Mutations in a nanobody directed at a LysR-family helix-turn-helix protein

The site posed a problem of mixed chemistry. Its helices presented methionine, leucine and alanine side chains alongside arginine, glutamate, asparagine and histidine, so a binder had to cover nonpolar surface without leaving polar groups buried and unpaired. The target was a LysR-family regulatory helix-turn-helix protein from an unclassified Variovorax, possibly a single domain of it, and the binder was a 123-residue nanobody.

Target sequence: MHQMNSMDMNLLAALDALLSTGSVSAAAERMHLSAPAMSHTLARIREALGDSVLVRAGRKLIPTPRAQAMREPLRRLMADALLLM

Starting nanobody: QVQLQESGGGLVQAGDSLRLSCAASGRTSGIVVMGWFRQAPGKEREFVAASTGSAYYADSVKGRFTISRNNAKNTVYLQMNSLKPEDTAVYYCVALRFPLGASGGPGSSGRYWGQGTQVTVSS

In silico complex, binder last:
């Protein structure tokens, strides 16, 4: 992994919303952000990970193989954060 | 910023069931985890269960307690079956929040706690 951009817990929470919903607009609603703000957030996540995260497949967005593999580890990270904070 | 309101506690006999509820209100954006801790008299507060989309449990409650969450209502539930006297405690709802944008100012991320609800299990 060569991306050296920082990835904080707030950005990881947004990533969780994006992967859980599969929709920029639905994730924006869940995070109480405008759709443009969530799109900007997704761009920041893409840059930090060096991965597209969500890609268009017909009428839907689907996670990339890397993003799909991250879903359960991310959920566990969030649960562990509850214990540590 | 976030208010958590527990309900459903009470006095029951060993072997009975109870269902706890906790509703979040206020600045609920960025809540990523909701869950439960408990504190028995003279003991430290301990983890019970958490919901992130997946459910996580302390070993002492696995198979007896079930956590569920209604995201539309910002509400988490704890179904407690086969209660034992050692489950006697104040049960606290907890939420972990990581907001973005205007609601993400300093000190706004972290754990938020409810007031607690007493569960007493008599033998």
């Amino acid at each position: 992994m060569h991306q050296m951009n920082s990835m904080d817990m707030n950005l990881l929470a947004a990533l969780d919303a994006l992967l859980s919903t599969g929709s920029v607009s639905a994730a924006a609603e869940r995070m109480h952000l405008s759709a443009p703000a969530m799109s900007h957030t997704l761009a920041r996540i893409r840059e930090a990970l060096g991965d597209s995260v969500l890609v268009r497949a017909g009428r839907k967005l689907i996670p990339t193989p890397r993003a799909q593999a991250m879903r359960e580890p991310l959920r566990r990270l969030m649960a562990d954060a509850l214990l540590l904070m | 910023q976030v208010q958590l309101q527990e309900s459903g506690g009470g006095l029951v006999q060993a072997g009975d069931s109870l269902r706890l509820s906790c509703a979040a209100s206020g600045r609920t954006s960025g809540i990523v985890v909701m869950g439960w801790f408990r504190q028995a008299p003279g003991k430290e507060r301990e983890f019970v269960a958490a919901s992130t989309g997946s459910a996580y449990y302390a070993d002492s409650v696995k198979g007896r307690f079930t956590i569920s969450r209604n995201n539309a209502k910002n509400t988490v539930y704890l179904q407690m079956n086969s209660l034992k006297p050692e489950d006697t405690a104040v049960y606290y709802c907890v939420a972990l929040r990581f907001p973005l944008g205007a609601s993400g100012g300093p000190g706004s991320s972290g754990r938020y706690w409810g007031q607690g609800t007493q569960v007493t299990v008599s033998s």

All structures and outcomes described here came from computational prediction, and none from experiment. Numbering runs sequentially along each chain rather than by an antibody scheme, and residues belong to the nanobody unless assigned to the target.

At the start, all three binding loops (CDR1, CDR2 and CDR3) met the target, as did framework residues Phe37 and Phe47. Each variant was compared with the reference, the best design up to that point, and its mutations were carried forward only if it improved on that design.

1. The first variant carried lysine in place of Gly53 and asparagine in place of Ser54, both in CDR2. Gly53 had grazed target Arg75, and Ser54 had hydrogen-bonded to target Glu72. The variant was expected to be a weaker binder. It could not be placed reliably on the target, so its contacts were unknown, but a positive charge near the arginine or a disturbed bond to the glutamate may have contributed.

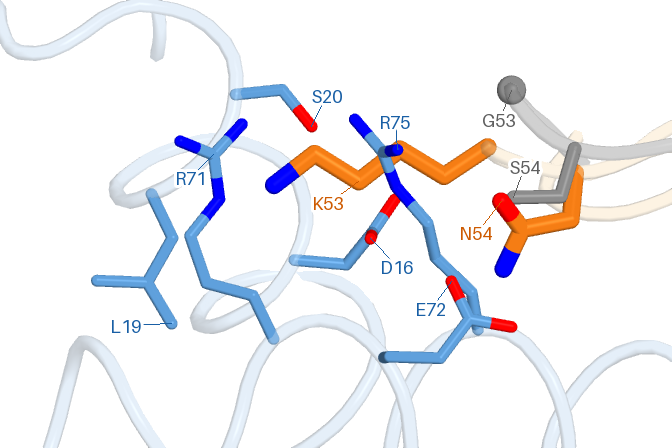
Lysine in place of Gly53 and asparagine in place of Ser54, laid onto the earlier pose near target Glu72 and Arg75, with old side chains gray, new ones orange and target residues blue. These views use one predicted model apiece and draw its polar contacts as dashes; the description keeps to bonds found in a majority of the models.

2. Glutamate in place of Gly53, beside target Arg75, was paired with lysine in place of Tyr56. The tyrosine had rested on target Arg76 and Ala79, hydrogen-bonding to that arginine's backbone and to target Glu72. These mutations were expected to reduce affinity. No dependable structure emerged, although a flexible lysine would plausibly substitute poorly for a ring that supplied both packing and hydrogen bonding.

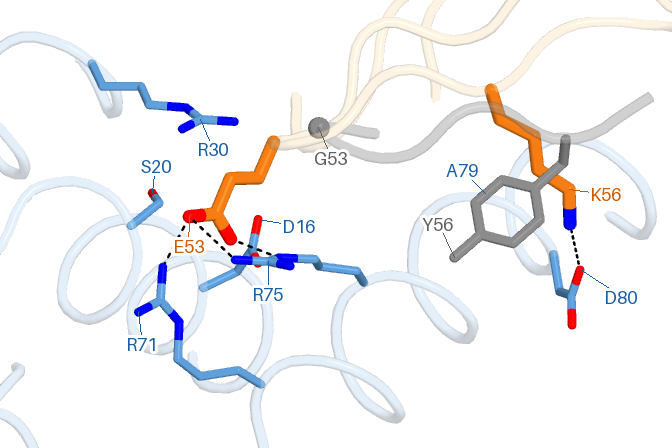
Lysine in place of Tyr56 and glutamate in place of Gly53, with target Arg71, Arg75 and Ala79.

3. CDR3 received arginine in place of Phe98 and glutamine in place of Arg111. Phe98 had lain against target Met9, Asn10 and Met85, while Arg111 had contacted target Leu82 and Met85 and hydrogen-bonded to their backbone. A much weaker binder was expected, and its position was uncertain. Burying a charge between methionines was one likely cost, inseparable here from the loss of Arg111.

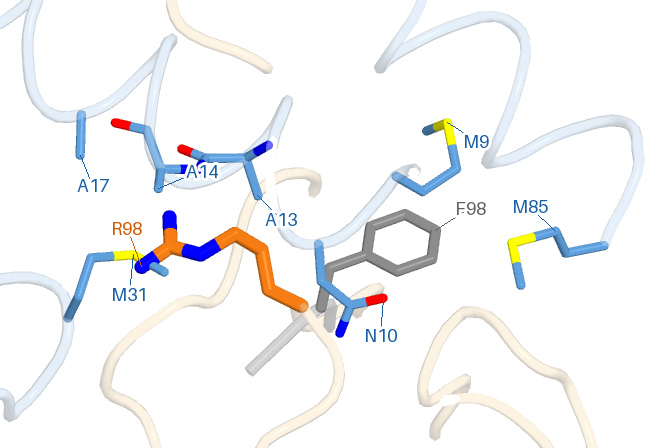
Arginine in place of Phe98, laid onto the earlier pose among target Met9, Asn10 and Met85.

4. Methionine in place of Val33 accompanied isoleucine in place of Leu96. Val33, in CDR1, had touched target Met78 and Leu82, and Leu96, in CDR3, had covered target Ala81, Leu82 and Met85. The pair was expected to reduce affinity sharply. The complex could not be modelled with confidence. Because both replacements were hydrophobic, the result suggested that shape mattered around target Leu82.

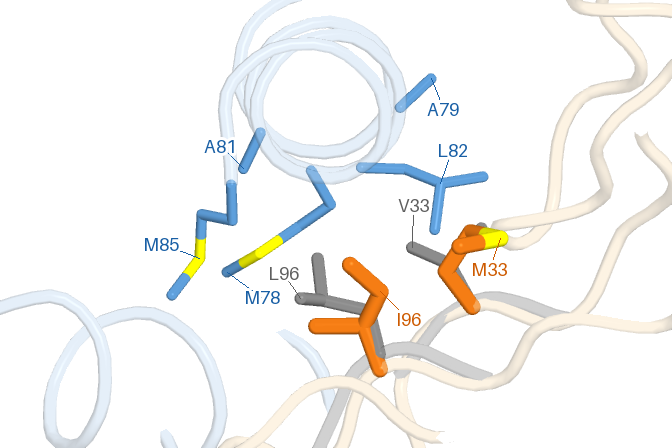
Isoleucine in place of Leu96 and methionine in place of Val33, overlaid on the earlier pose with target Met78, Leu82 and Met85.

5. This variant had tyrosine in place of Gly53, at the edge of target Arg75, and histidine in place of Leu100, which had nestled against target Asn10, Met31 and Leu33. It was expected to be a far weaker binder and gave no trustworthy pose. The tyrosine may have crowded CDR2, or the polar histidine may have suited the leucine's largely nonpolar surroundings poorly.

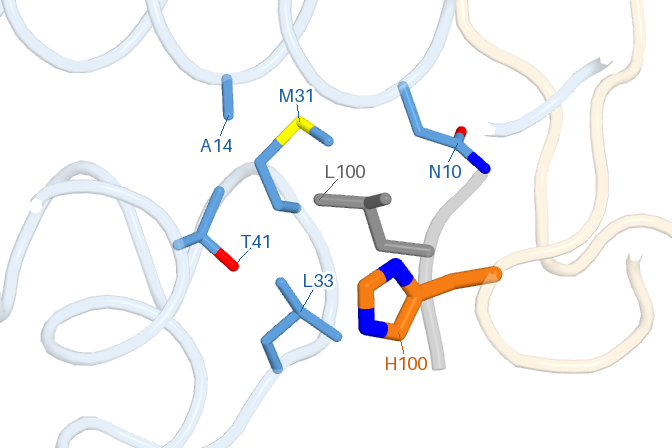
Histidine in place of Leu100, with target Asn10, Met31 and Leu33.

6. Aspartate in place of Tyr56 was combined with valine in place of Phe98. The tyrosine had engaged target Glu72, Arg76 and Ala79, and the phenylalanine target Met9, Asn10 and Met85. The combination was expected to reduce affinity greatly. New contacts could not be assigned, but both shorter side chains probably covered less surface, and aspartate may have repelled the target glutamate.

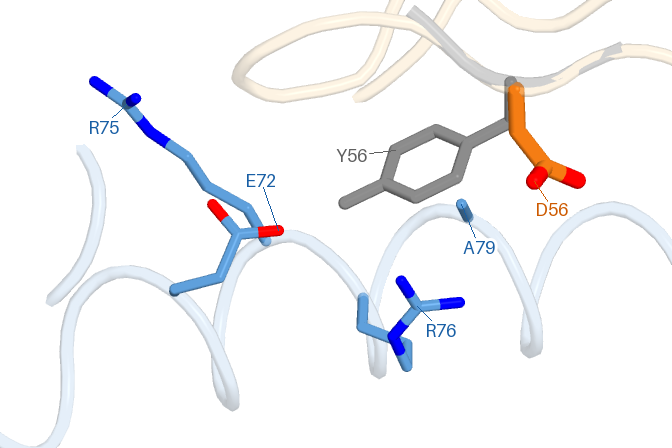
Aspartate in place of Tyr56, laid onto the earlier pose beside target Glu72, Arg75, Arg76 and Ala79.

7. Leucine in place of Pro99 came with lysine in place of Arg111. Pro99 had hydrogen-bonded through its backbone to target Asn10, and Arg111 had lain along target Leu82 and Met85, bonding to their backbone. The variant was expected to be a stronger binder and became the reference. Both new residues kept those bonds, although lysine lacked the arginine's packing. Gly30 gained a main-chain bond with target Arg30, Phe98 reached target Ala13 as Val32 left it, and Leu100 met target Leu11. The loops may have settled more favorably, but neither mutation could be credited alone.

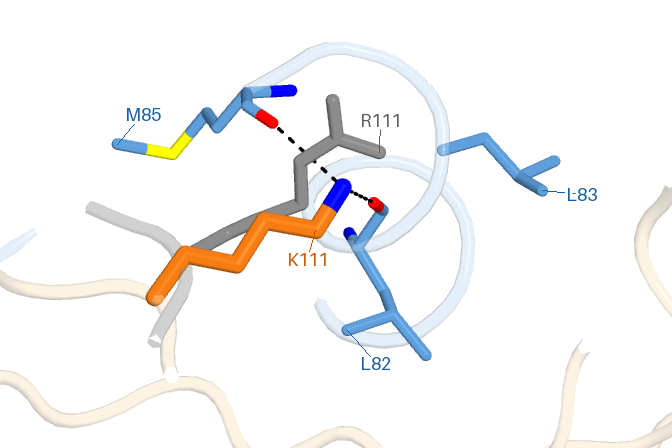
Lysine in place of Arg111, with target Leu82, Leu83 and Met85.

8. Serine in place of Val32 was tested with proline in place of Ala102. Val32 had leaned on target Met78, whereas Ala102 had made no persistent contact. Together they were expected to enhance affinity, and both entered the reference. Ser32 only brushed target Ala13 and Met78, as Pro102 did target Leu33 and Ala37. Phe98 gained contact with target Met78, while Phe37 lost target Leu83. Serine may have made room for Phe98, or proline may have steadied CDR3.

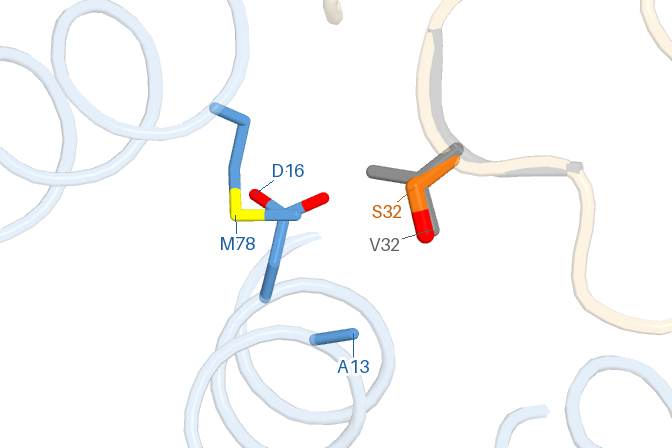
Serine in place of Val32, with target Ala13, Asp16 and Met78.

9. The next mutations were glutamate in place of Leu99 and aspartate in place of Gly105. Besides its backbone bond to target Asn10, Leu99 had touched target Met31, and Gly105 had no steady partner. The variant was expected to be a weaker binder. Yet Glu99 kept the bond, Leu100 gained target Met31, and Asp105 formed a hydrogen bond to target His40 and a salt bridge with target Arg44. These contacts did not readily explain the decline, which may have reflected the cost of desolvating charges or losing glycine's flexibility.

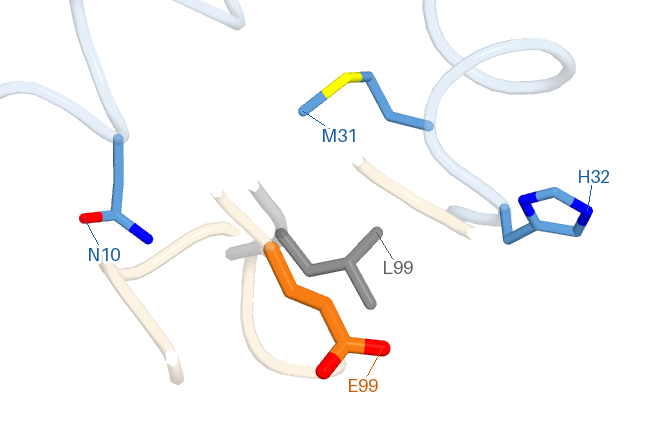
Glutamate in place of Leu99, with target Asn10, Met31 and His32.

10. Glycine in place of Ser54 was joined by tyrosine in place of Leu99. In the reference, Ser54 hydrogen-bonded to target Glu72 and Arg75, and Leu99 met target Asn10 and Met31. The mutations were expected to reduce affinity substantially. Tyr99 retained the backbone bond, but Gly54 merely skimmed target Arg75. Among other shifts, Thr52 left that arginine and bonded to target Arg30, Gly30 switched to target Met31, and Leu100 lost target Thr41. Removing the serine hydroxyl or adding the bulky ring may have displaced the loops.

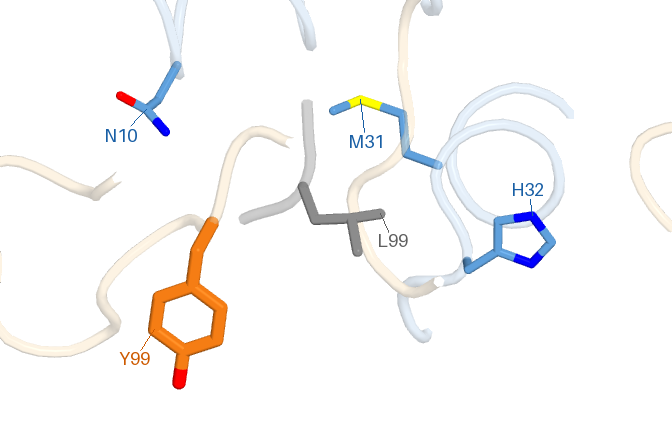
Tyrosine in place of Leu99, with target Asn10, Met31 and His32.

11. Glutamine in place of Arg97, which had no lasting target contact, was combined with glutamate in place of Leu99, the neighbor of target Asn10 and Met31. Affinity was expected to be essentially unchanged, and the reference was retained. Glu99 preserved the backbone bond, and Leu100 picked up target Met31. Glutamate thus seemed tolerable here, pointing toward Asp105 as the liability in variant 9, unless Gln97 had masked a cost.

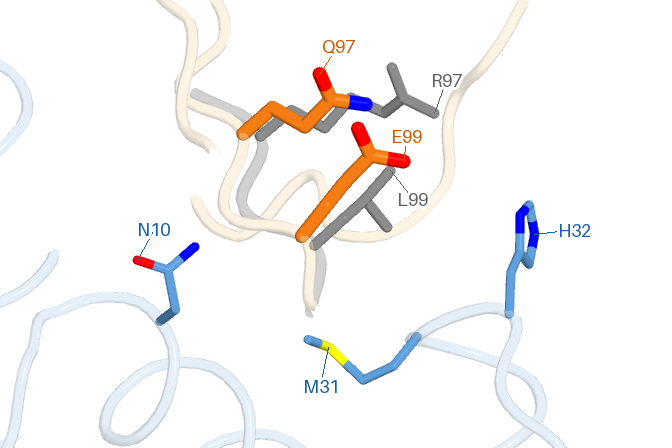
Glutamate in place of Leu99 and glutamine in place of Arg97, with target Asn10, Met31 and His32.

12. Proline in place of Leu99, a return to the starting residue, came with asparagine in place of Leu100. Leu99 had contacted target Asn10 and Met31, and Leu100 target Asn10, Leu33 and Thr41. This was expected to be a much weaker binder, with no well-defined placement. Since proline had supported the backbone bond in the starting design, suspicion fell more on the small, polar asparagine, although the reversion may also have mattered.

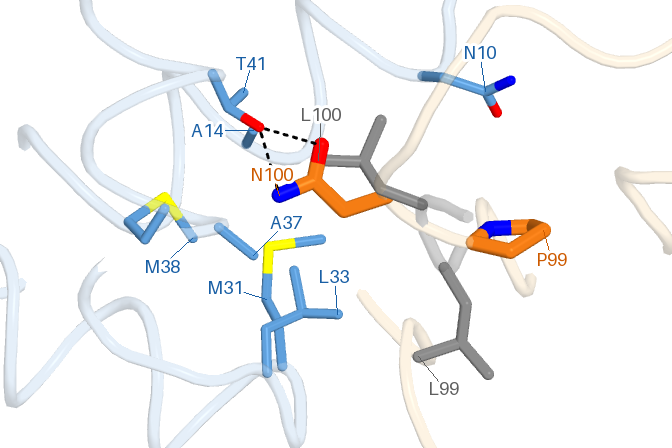
Asparagine in place of Leu100 and proline in place of Leu99, with target Asn10, Met31, Leu33 and Thr41.

13. Methionine in place of Ser32 was paired with isoleucine in place of Ala50. The original residues had made only glancing contact, Ser32 with target Ala13 and Met78, and Ala50 with target Ala79 and Leu82. The pair was expected to reduce affinity markedly. The binding geometry remained unresolved, but one or both larger side chains may have lacked room.

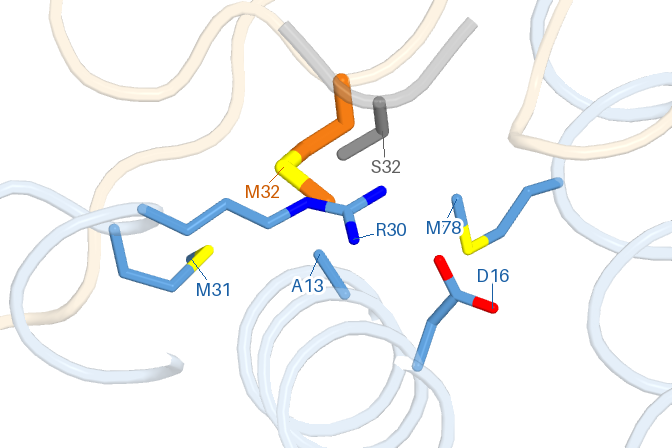
Methionine in place of Ser32, with target Ala13, Asp16 and Met78.

14. This variant had aspartate in place of Gly35 and serine in place of Gly53. The glycines had lightly touched target Leu82 and Arg75, respectively. A far weaker binder was expected, and no reliable complex was obtained. A carboxylate beside the target leucine would probably be costly to bury, and position 53 may have needed glycine's small size or backbone freedom.

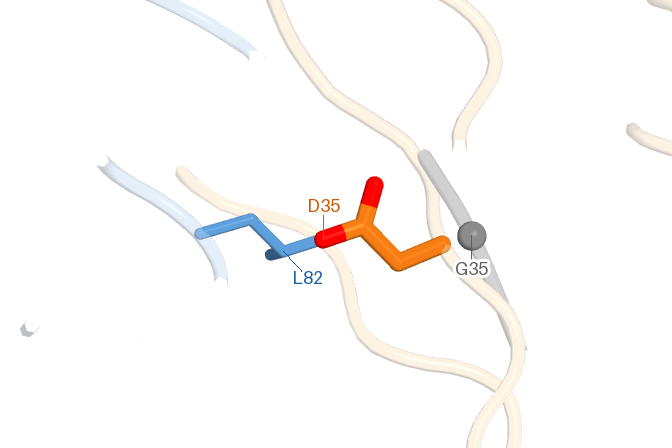
Aspartate in place of Gly35, laid onto the earlier pose next to target Leu82.

15. Serine in place of Tyr56 accompanied isoleucine in place of Leu96. Tyr56 had spanned target Glu72, Arg75, Arg76 and Ala79, and Leu96 had sat against target Ala81, Leu82 and Met85. These mutations were expected to reduce affinity severely, and the pose was uncertain. Serine presumably lacked the ring's reach, while isoleucine, which branches closer to the backbone than leucine, may have fitted poorly both here and in variant 4.

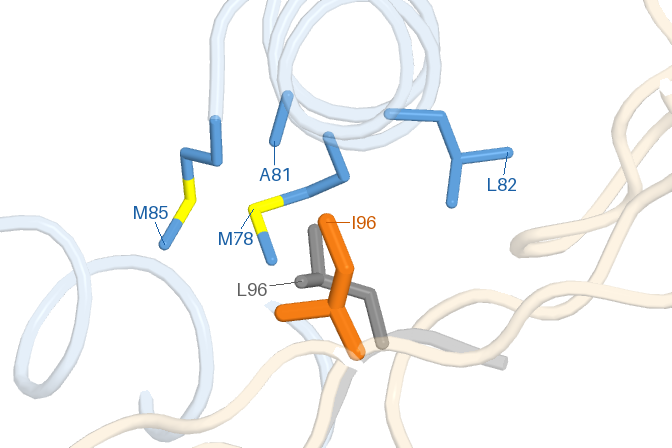
Isoleucine in place of Leu96, with target Met78, Ala81, Leu82 and Met85.

16. Methionine was introduced in place of both Phe98 and Lys111. Phe98 had contacted target Met9, Asn10, Ala13, Met78 and Met85, and Lys111 had bonded to the backbone of target Leu82 and Met85. The variant was expected to be a much weaker binder. Its contacts could not be established, but methionine offers neither a flat ring nor a side-chain hydrogen-bond donor, and either absence could have been responsible.

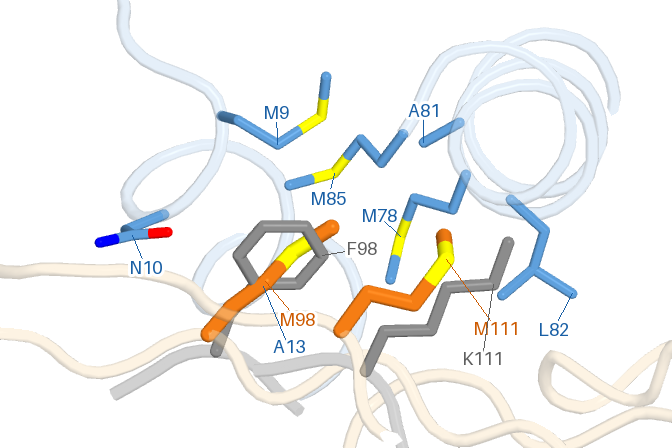
Methionine in place of Phe98 and Lys111, with target Met9, Asn10, Leu82 and Met85.

17. Glycine in place of Ser29 was combined with glutamine in place of Arg97. Ser29, in CDR1, had rested against target His32, while Arg97 had no regular partner on the target. The mutations were expected to enhance affinity, and both were kept. Gly29 formed a backbone hydrogen bond to target His32, Phe37 regained target Leu83, and Leu100 regained target Met31. Gln97 made no steady contact. Its presence in the neutral variant 11 suggested that glycine's flexibility contributed more, though neither mutation was tested alone.

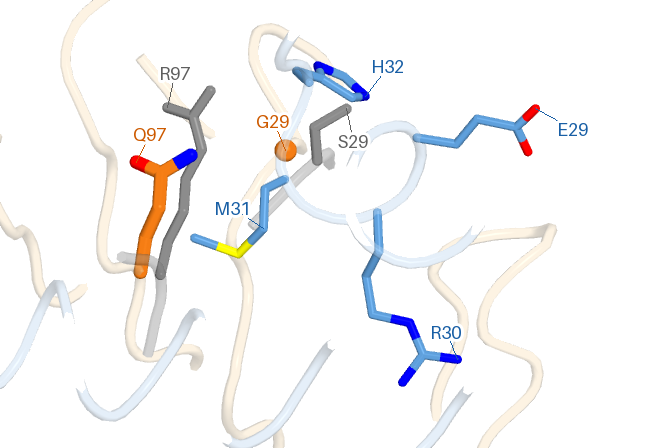
Glycine in place of Ser29 and glutamine in place of Arg97, with target Arg30, Met31 and His32.

Variant 17 was the best design overall and was expected to be a much stronger binder than the starting nanobody. It carried Gly29, Ser32, Gln97, Leu99, Pro102 and Lys111, and its interface was modelled with confidence.

Final nanobody: QVQLQESGGGLVQAGDSLRLSCAASGRTGGISVMGWFRQAPGKEREFVAASTGSAYYADSVKGRFTISRNNAKNTVYLQMNSLKPEDTAVYYCVALQFLLGPSGGPGSSGKYWGQGTQVTVSS

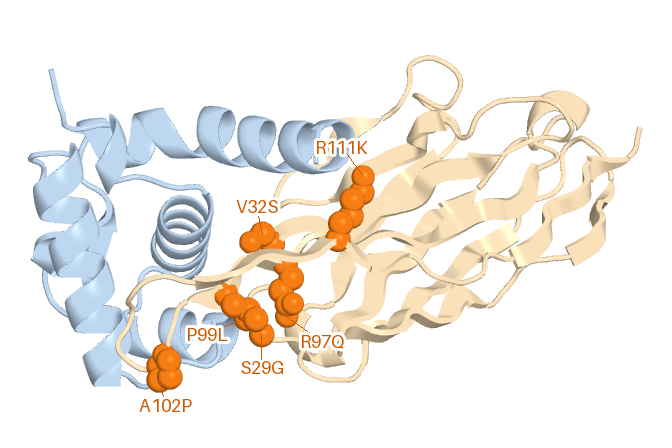
The whole final complex, with the target pale blue, the nanobody pale orange and side chains that differ from the start as orange spheres.

Taken together, the predictions favored a closely fitted hydrophobic center, with Val33, Phe37, Phe47, Val94 and Leu96 covering the target surface from Met78 to Met85. Beside it they favored an aromatic ring at position 98, against target Met9, Ala13 and Met85, and leucine at position 100, against target Met31, Leu33 and Thr41.

For the polar groups, the models favored the hydroxyl-bearing Thr52, Ser54 and Tyr56 facing target Glu72, Arg75 and Arg76, and a basic donor such as lysine at position 111 for the backbone at the target's C-terminal end. The nanobody's own backbone supplied further bonds, from Gly29 and Gly30 to target His32 and Arg30, and from CDR3 to target Asn10, His40 and Arg44. Position 99 kept its backbone bond with several different side chains.

The predictions disfavored variants that removed the rings at positions 56 and 98, made position 100 polar, reshaped Val33 or Leu96, or put charge into the hydrophobic center. They also favored keeping positions 32, 35, 50 and 53 small, and an added salt bridge was no guarantee of improvement. Because every variant carried two mutations, these preferences for individual positions remained inferences.